# Designing a minibinder against Sigma-24

The target is Sigma-24 from an unclassified Variovorax.

Target sequence: MTDRTLRFETAALPHLPAAYNLARWLLRDDREAEDAVQEAYLRAFRFYDALRGESVRPWLLGIVRNACYDCMRQHRHLADQVEFDELRDSQVDTAGISALPQDGGDPAALWEQRSRGRRVNAAIEALAPAFREVIVLRELEGMPYEDIARVAGIPVGTVMSRLSRARALLRDALREEAPAAKQERERDANA

Starting binder sequence: MEDILELLRERQKIIYKLMEERIEKELQKVGGSDGESFFRRIFEKLIKRYKKLRKRVEKRFFD

Predicted structure:
Amino acid sequence: MTDRTLRFETAALPHLPAAYNLARWLLRDDREAEDAVQEAYLRAFRFYDALRGESVRPWLLGIVRNACYDCMRQHRHLADQVEFDELRDSQVDTAGISALPQDGGDPAALWEQRSRGRRVNAAIEALAPAFREVIVLRELEGMPYEDIARVAGIPVGTVMSRLSRARALLRDALREEAPAAKQERERDANA
Amino acid sequence: MEDILELLRERQKIIYKLMEERIEKELQKVGGSDGESFFRRIFEKLIKRYKKLRKRVEKRFFD
């Protein structure tokens, strides 16, 4: 057992949740995200000695991002492949999860919260990957602009302009959701 | 928009906290393994746990 291996594990493993989260948002497929993260961590382990005084998180997430884009490129070549049964993930074990907040509030408010959550998920997933990644890194992971620039391999100014455009696209999608959701709710109530 | 993004952050914080506890436990076990053995055993476990946690949290938040 080498000290190098322990240093890498200690430095990189805490970022696994963020790595998988980014991959899941980019690839929108659990299996592909798992494969991309595994590949990224193997690459990171091989090149860890080359990391000199740099922050591990943006370096590692950059490798994850690149693995995700490799996967996307391969998928475009394989886009007309036949759907197979292992993409059905309807089986869920509930073992080991602690209690989440219970539903005890106003039923209309809870319905509205759940509907908004699904629409935000859909709106983010509908963004092109370049916009989606900066939203995920900035708005969900709280990453500083300079670190996002390093992850994506782009200038900080480009990060800022992409975030501005990505936020505008989200705002427009959620604005349509709000009026349409009220109209659909009223029509459903009338029907 | 900001209140809706905060909902996603809250969901993510729950998953991350539970994963941090599991990652710390696995790190205590790993001293003595080679790097490739570590990646095969530990990554599969942690990724499977993350996927299960995310699905359960999403069910309670969105379904």
């Amino acid at each position: 057992m080498t000290d190098r291996t322990l240093r890498f594990e200690t430095a990189a493993l805490p970022h696994l949740p963020a790595a998988y989260n980014l991959a899941r948002w980019l690839l929108r497929d659990d299996r592909e995200a798992e494969d991309a993260v595994q590949e990224a961590y193997l690459r990171a382990f091989r090149f860890y000695d080359a990391l000199r005084g740099e922050s591990v998180r943006p370096w590692l997430l950059g490798i994850v991002r690149n693995a995700c884009y490799d996967c996307m490129r391969q998928h475009r070549h394989l886009a007309d492949q036949v759907e197979f049964d292992e993409l059905r993930d309807s089986q869920v074990d509930t073992a080991g999860i602690s209690a989440l907040p219970q539903d005890g509030g106003d039923p209309a408010a809870l319905w509205e919260q759940r509907s908004r959550g699904r629409r935000v998920n859909a709106a983010i997933e509908a963004l092109a990957p370049a916009f989606r990644e900066v939203i995920v890194l900035r708005e969900l992971e709280g990453m500083p602009y300079e670190d996002i620039a390093r992850v994506a391999g782009i200038p900080v100014g480009t990060v800022m302009s992409r975030l501005s455009r990505a936020r505008a696209l989200l705002r427009d999608a959620l604005r349509e959701e709000a009026p349409a959701a009220k109209q659909e709710r009223e029509r459903d109530a009338n029907a | 928009m900001e209140d809706i993004l905060e909902l996603l952050r809250e969901r993510q914080k729950i998953i991350y906290k539970l994963m941090e506890e599991r990652i710390e436990k696995e790190l205590q076990k790993v001293g003595g393994s080679d790097g490739e053995s570590f990646f095969r055993r530990i990554f599969e476990k942690l990724i499977k746990r993350y996927k299960k946690l995310r699905k359960r949290v999403e069910k309670r938040f969105f379904d």

Every structure and outcome here comes from computer prediction, not from an assay.

## 1. I4→Y and F62→L

The I4→Y, F62→L mutant should bind the target more avidly than the starting design, and it becomes the parent sequence.

Binder Y4 keeps isoleucine's contacts with target R116, V120 and L174 and adds a hydrogen bond to R119. Binder L62 gives up phenylalanine's hold on target G117 and R118. The tyrosine is the likelier source of the gain, though neither mutation is tested alone.

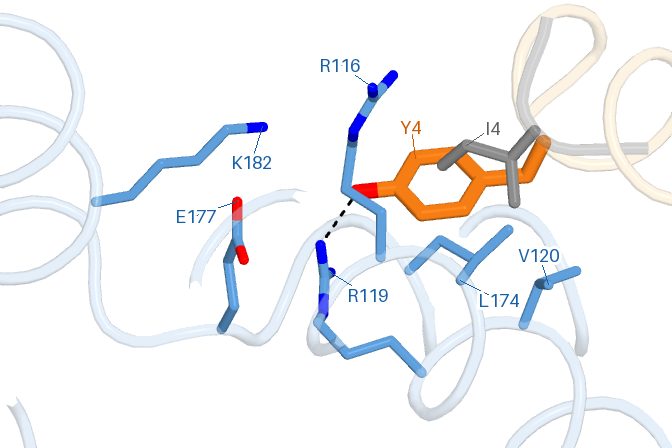
I4→Y near target R116, R119, V120 and L174, with the old side chain gray, the new one orange and target residues blue. Dashes in these pictures mark polar contacts in a single prediction; a bond that most other predictions lack is treated as absent in the text.

## 2. Y4→W and R54→G

With Y4→W and R54→G, the modelled complex seems far more loosely bound, so the parent sequence stays.

Tryptophan still meets target R116 and V120 but loses L174 and the hydrogen bond to R119. Glycine removes a salt bridge to target D30 and may destabilize the binder's second helix. The whole binder shifts, and its L8 leaves target W25.

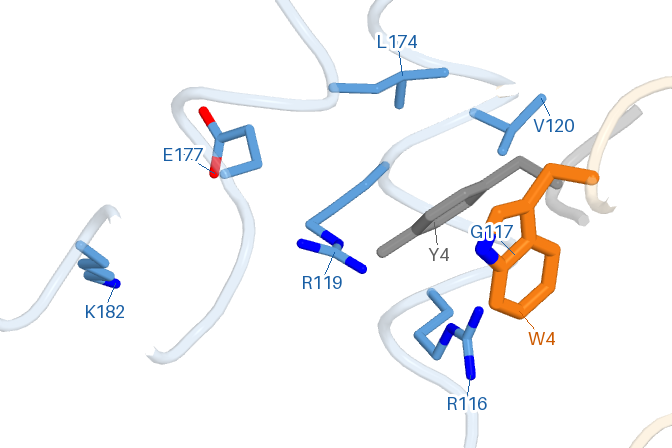
Y4→W beside target R116, R119, V120 and L174.

## 3. Y50→E and F61→L

Once Y50→E and F61→L are present, the binder's hold is predicted to loosen. Neither is kept.

Glutamate still lies against target P17 and Y20, but lacks tyrosine's hydrogen bond to N21. A charged group probably suits these rings less well than an aromatic one does. Binder position 61 only grazes the target in either form.

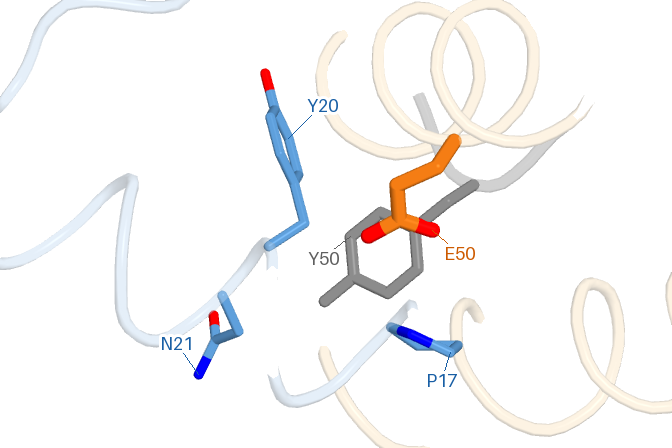
Y50→E beside target P17, Y20 and N21.

## 4. L8→I and R9→I

The L8→I, R9→I mutant is expected to bind far less avidly than the parent sequence and is dropped.

Binder I8 touches the same target residues as leucine: W25, V120 and L140. Binder I9 rests on target L140 but cannot reproduce arginine's salt bridge to E139 or its hydrogen bond to that residue's backbone. Losing this polar anchor is a plausible cause.

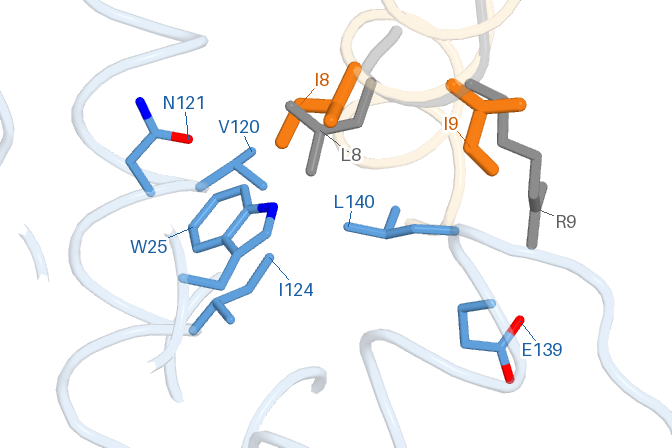
L8→I and R9→I among target W25, V120, E139 and L140.

## 5. M1→Y, Y4→W and L62→T

With M1→Y, Y4→W and L62→T, the predicted complex seems much more loosely bound. The parent sequence stands.

The mutant cannot be placed reliably, so its contacts offer no explanation. In the parent sequence, M1 fits against target R167, L170, R171 and L174, and larger rings at binder positions 1 and 4 may crowd this patch.

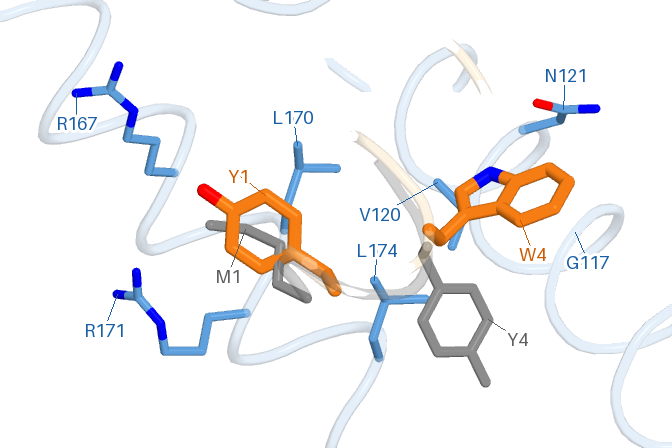
M1→Y and Y4→W with target V120, R167, L170, R171 and L174.

## 6. L7→Y and R9→M

Given L7→Y and R9→M, the binder's computed hold loosens sharply, and both are discarded.

Binder Y7 finds no stable partner. Methionine touches target E139 but supplies neither the salt bridge nor the hydrogen bond, echoing trial 4. Nearby, binder Y4 loses target R119 and L174, and binder L8 loses target V120.

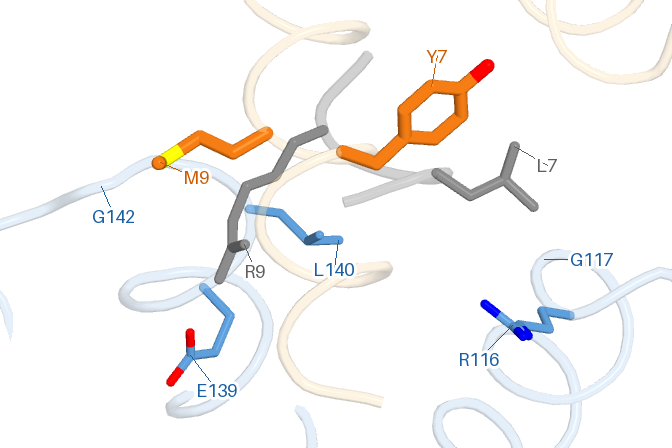
L7→Y and R9→M near target R116, G117, E139 and L140.

## 7. K51→Q

The K51→Q mutant is predicted to bind more avidly than the parent sequence and replaces it.

Lysine forms a salt bridge with target E34. Glutamine instead hydrogen-bonds to target Y20 and the backbone of D30, while binder K48 takes over the bridge and binder I47 gains target V37. This lone mutation earns the credit, probably because its amide adds hydrogen bonds while a neighbour keeps the charge paired.

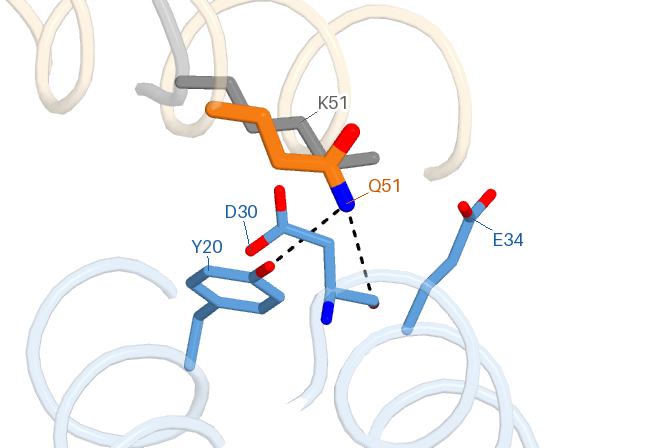
K51→Q beside target Y20, D30 and E34.

## 8. L8→F, R11→M, M19→K and E58→H

With L8→F, R11→M, M19→K and E58→H, the modelled complex seems far more loosely bound. The set is rejected.

No dependable binding arrangement emerges, leaving only the old contacts as clues. Phenylalanine may overfill leucine's place among target W25, V120 and L140, and lysine brings a charge where methionine covered target P17.

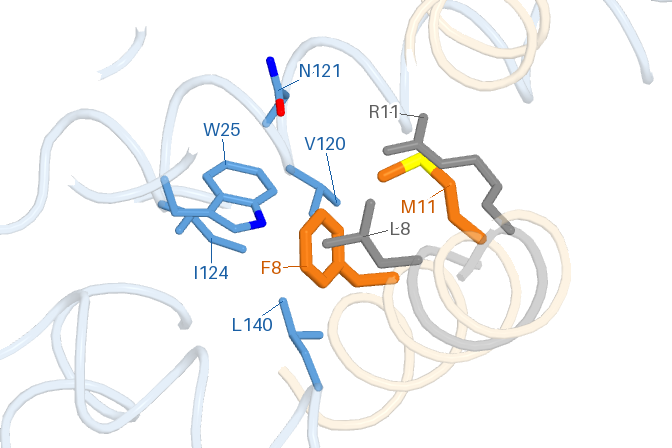
L8→F and R11→M with target W25, V120, N121 and L140.

## 9. Y16→K, F39→M and I47→L

When Y16→K, F39→M and I47→L are present, the binder's hold is expected to loosen greatly, so none carries forward.

Binder K16 pairs with target E141, but loses tyrosine's contacts with target A18 and N21 and approaches the positive R57. Binder M39 keeps target F8 while losing E9 and Y41, and binder L47 retains only target Y20. Packing thins at every mutated site, so the blame may be shared.

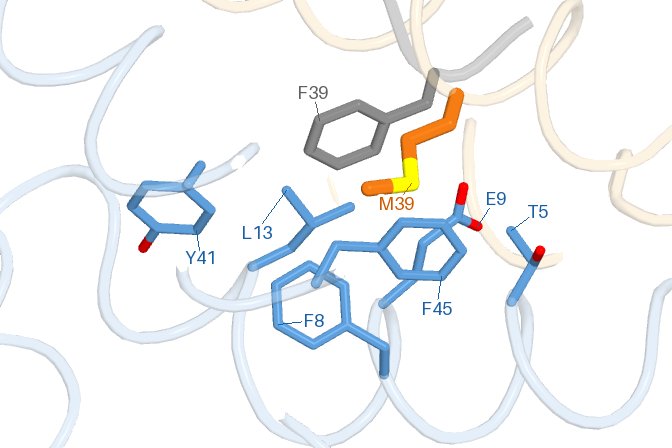
F39→M among target F8, E9, L13 and Y41.

## 10. R40→K

The R40→K mutant should, by prediction, bind about as well as the parent sequence, which is retained.

Neither side chain makes a lasting contact with the target, and the positive charge is conserved, which probably explains the indifference.

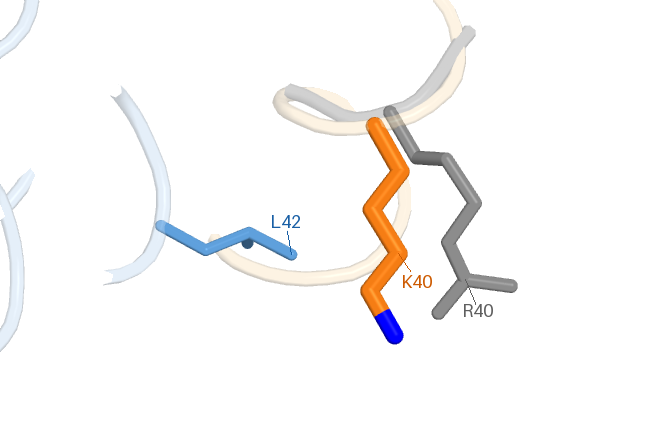
R40→K near target L42.

## 11. I47→L, Q51→K and L62→F

With I47→L, Q51→K and L62→F, the computed complex seems far more loosely bound. The parent sequence is unchanged.

Binder L47 loses target L16 and V37, and binder K51 undoes the favourable mutation of trial 7. Binder Y50 also loses its hydrogen bond to target N21. Phenylalanine regains target G117 and R118, evidently without making up the difference.

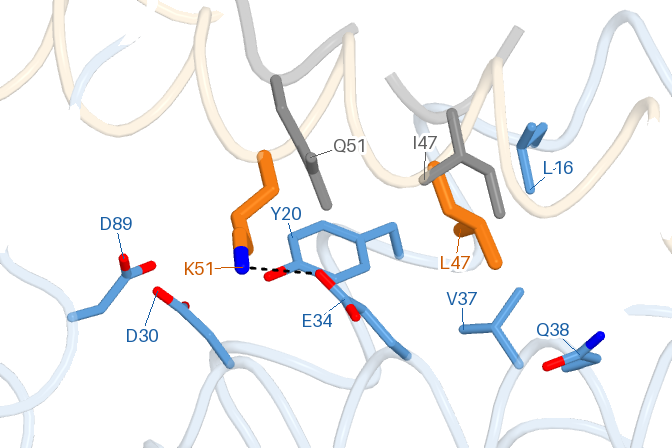
I47→L and Q51→K beside target L16, Y20, D30, E34 and V37.

## 12. R11→K and I47→L

Once R11→K and I47→L are in place, the binder's predicted hold loosens markedly, and both are set aside.

Lysine lacks arginine's hydrogen bond to target N121, and leucine loses target Y20 and V37. As in trial 11, binder K48 and Y50 lose their polar links to target E34 and N21. Moving the side chain's branch at position 47 may therefore disturb neighbours along the helix.

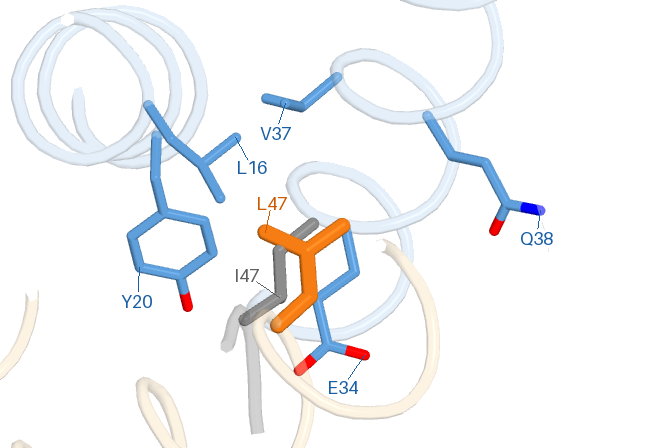
I47→L among target L16, Y20, E34 and V37.

## 13. I23→R and I42→L

The I23→R, I42→L mutant is expected to bind much less avidly than the parent sequence and is not adopted.

Binder L42 settles onto target L13, but binder R23 loses target P17, and binder L27 leaves target T10 and L13. A long, charged arginine probably fits poorly on the nonpolar surface formed by target L13, P14 and P17.

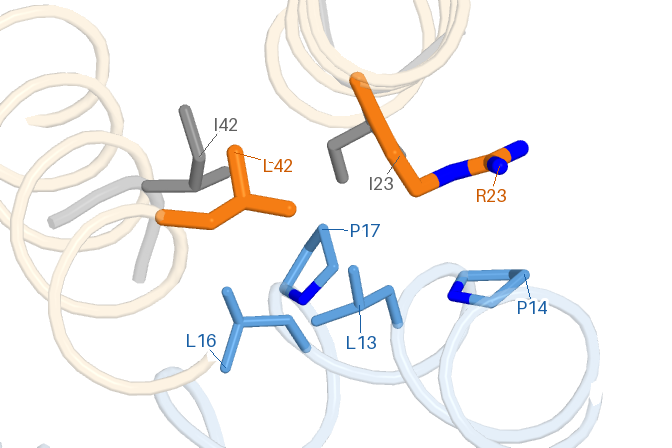
I23→R and I42→L near target L13, P14, L16 and P17.

## 14. R11→M, D34→Q, F43→L and L62→V

With R11→M, D34→Q, F43→L and L62→V, the modelled complex seems more tightly bound. All four enter the parent sequence.

Binder L43 keeps target L16 and Y41 and exchanges L13 for Q38, while binder F39 picks up target L13. Binder V62 meets target G117, binder E36 gains a salt bridge to target R46, and binder Q34 only brushes the target. Repacking may explain the gain, but no mutation is isolated. Methionine forfeits the hydrogen bond to target N121, so that bond appears dispensable, raising suspicion of I47→L in trial 12.

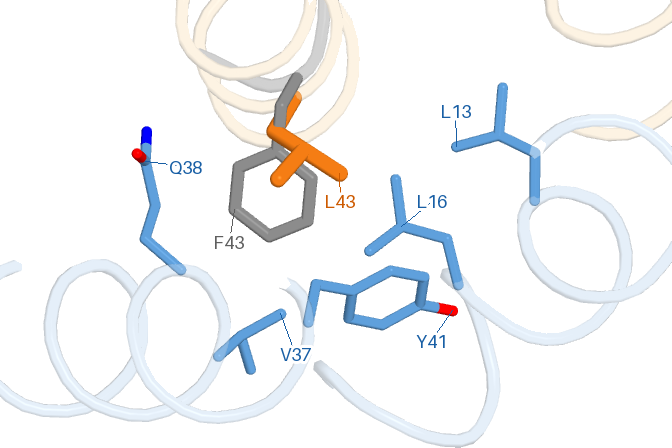
F43→L among target L13, L16, Q38 and Y41.

## 15. Q12→N, Y16→K and I47→L

Given Q12→N, Y16→K and I47→L, the binder's hold is predicted to loosen severely. None is retained.

The shorter asparagine loses glutamine's hydrogen bonds to target N21, L140 and E141, lysine keeps only target P17, and the binder changes position. Leucine preserves isoleucine's contacts this time, so lost packing at position 47 cannot explain every setback involving it.

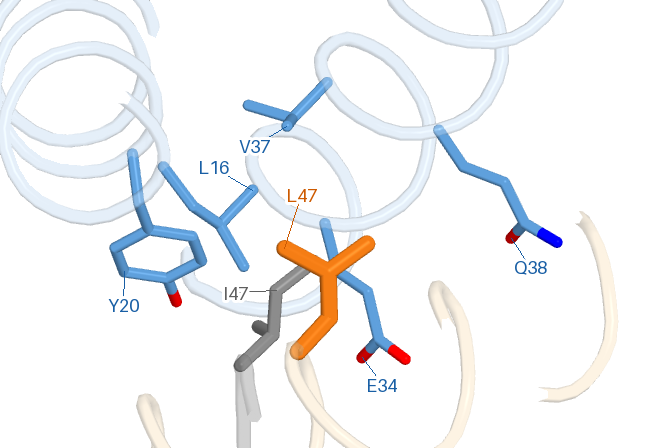
I47→L beside target L16, Y20, E34, V37 and Q38.

## 16. I23→G, K55→M and D63→Q

The I23→G, K55→M, D63→Q mutant is computed to bind far less avidly than the parent sequence and is discarded.

Its placement is too uncertain to read new contacts. Glycine has no side chain to cover target L13, P14 and P17 and tends to weaken helices, while glutamine cannot keep aspartate's salt bridge to target R118. Either could contribute.

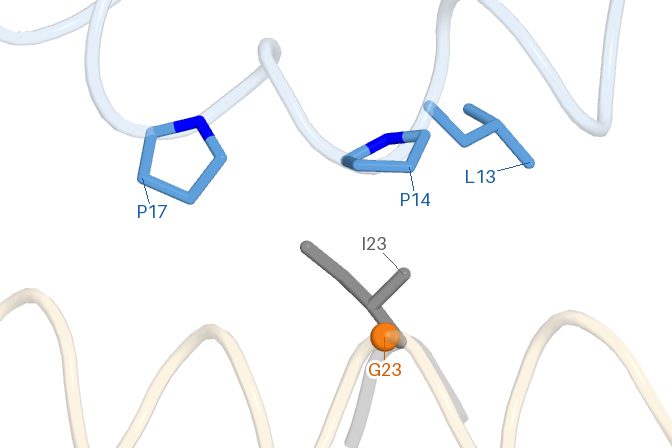
I23→G with target L13, P14 and P17.

## 17. L7→P, Q12→N and L27→I

With L7→P, Q12→N and L27→I, the predicted complex seems about as tightly bound, and the parent sequence stays.

Asparagine again gives up the hydrogen bonds to target N21, L140 and E141, isoleucine loses target T10, and proline would ordinarily strain a helix. The contacts do not explain this tolerance. It does suggest that Q12→N is not the main problem in trial 15.

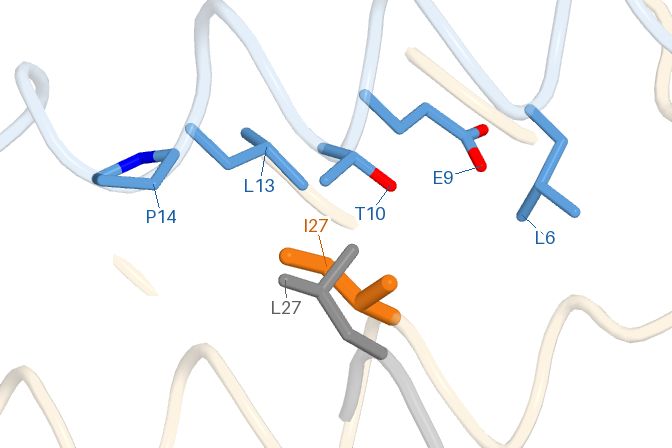
L27→I near target E9, T10 and L13.

## 18. I23→V, E36→F and V62→L

Provided I23→V, E36→F and V62→L are present, the binder's hold is expected to tighten. All three are kept.

Binder F36 trades a salt bridge with target R46 for packing against Y41, L42 and F45, a hydrophobic patch well suited to an aromatic ring. Binder L62 adds contact with target R118, including a backbone hydrogen bond. Valine loses target P14 but still covers L13 and P17. Broader packing plausibly drives the gain, though the individual shares are unknown.

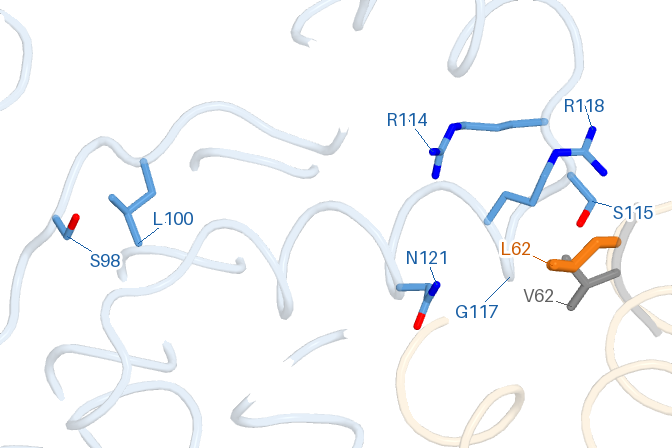
V62→L near target R114, G117 and R118.

## The final design and what the target wants

Trial 18 gives the best design overall, predicted to bind far more tightly than the start and with a confidently modelled interface. It carries I4→Y, R11→M, I23→V, D34→Q, E36→F, F43→L, K51→Q and F62→L.

Final binder sequence: MEDYLELLREMQKIIYKLMEERVEKELQKVGGSQGFSFFRRILEKLIKRYQKLRKRVEKRFLD

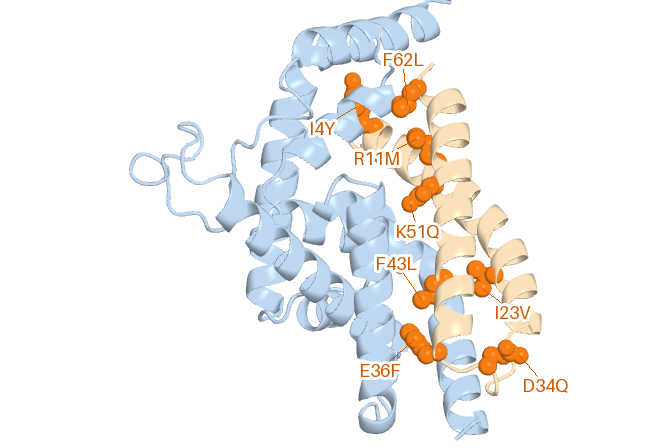
The whole final complex, with the target pale blue, the binder pale orange and side chains that differ from the start as orange spheres.

Along the binder's first helix and its leading residue, the predictions favour methionine at 1, tyrosine at 4 and leucine at 8, covering the target surface around W25, V120, L140 and L174. They favour arginine at 9 to pair with target E139, tyrosine at 16 against target P17 and E141, and a compact nonpolar residue at 23 over target L13 and P17.

On the second helix, they favour phenylalanine at 36 and 39 and leucine at 43 around target Y41, isoleucine at 47 against target L16, Y20 and V37, and tyrosine at 50 reaching target N21. Glutamine at 51, hydrogen-bonded to target Y20, is the only gain shown in isolation. Leucine or valine at 62 can meet target G117.

The predictions argue against nonpolar replacements for binder R9, tryptophan at 4, lysine at 16, arginine or glycine at 23, leucine at 47 and glutamate at 50. Each warning comes from combined mutations and remains an inference. Overall, they favour closely fitted nonpolar side chains, with polar groups placed where the target offers a partner.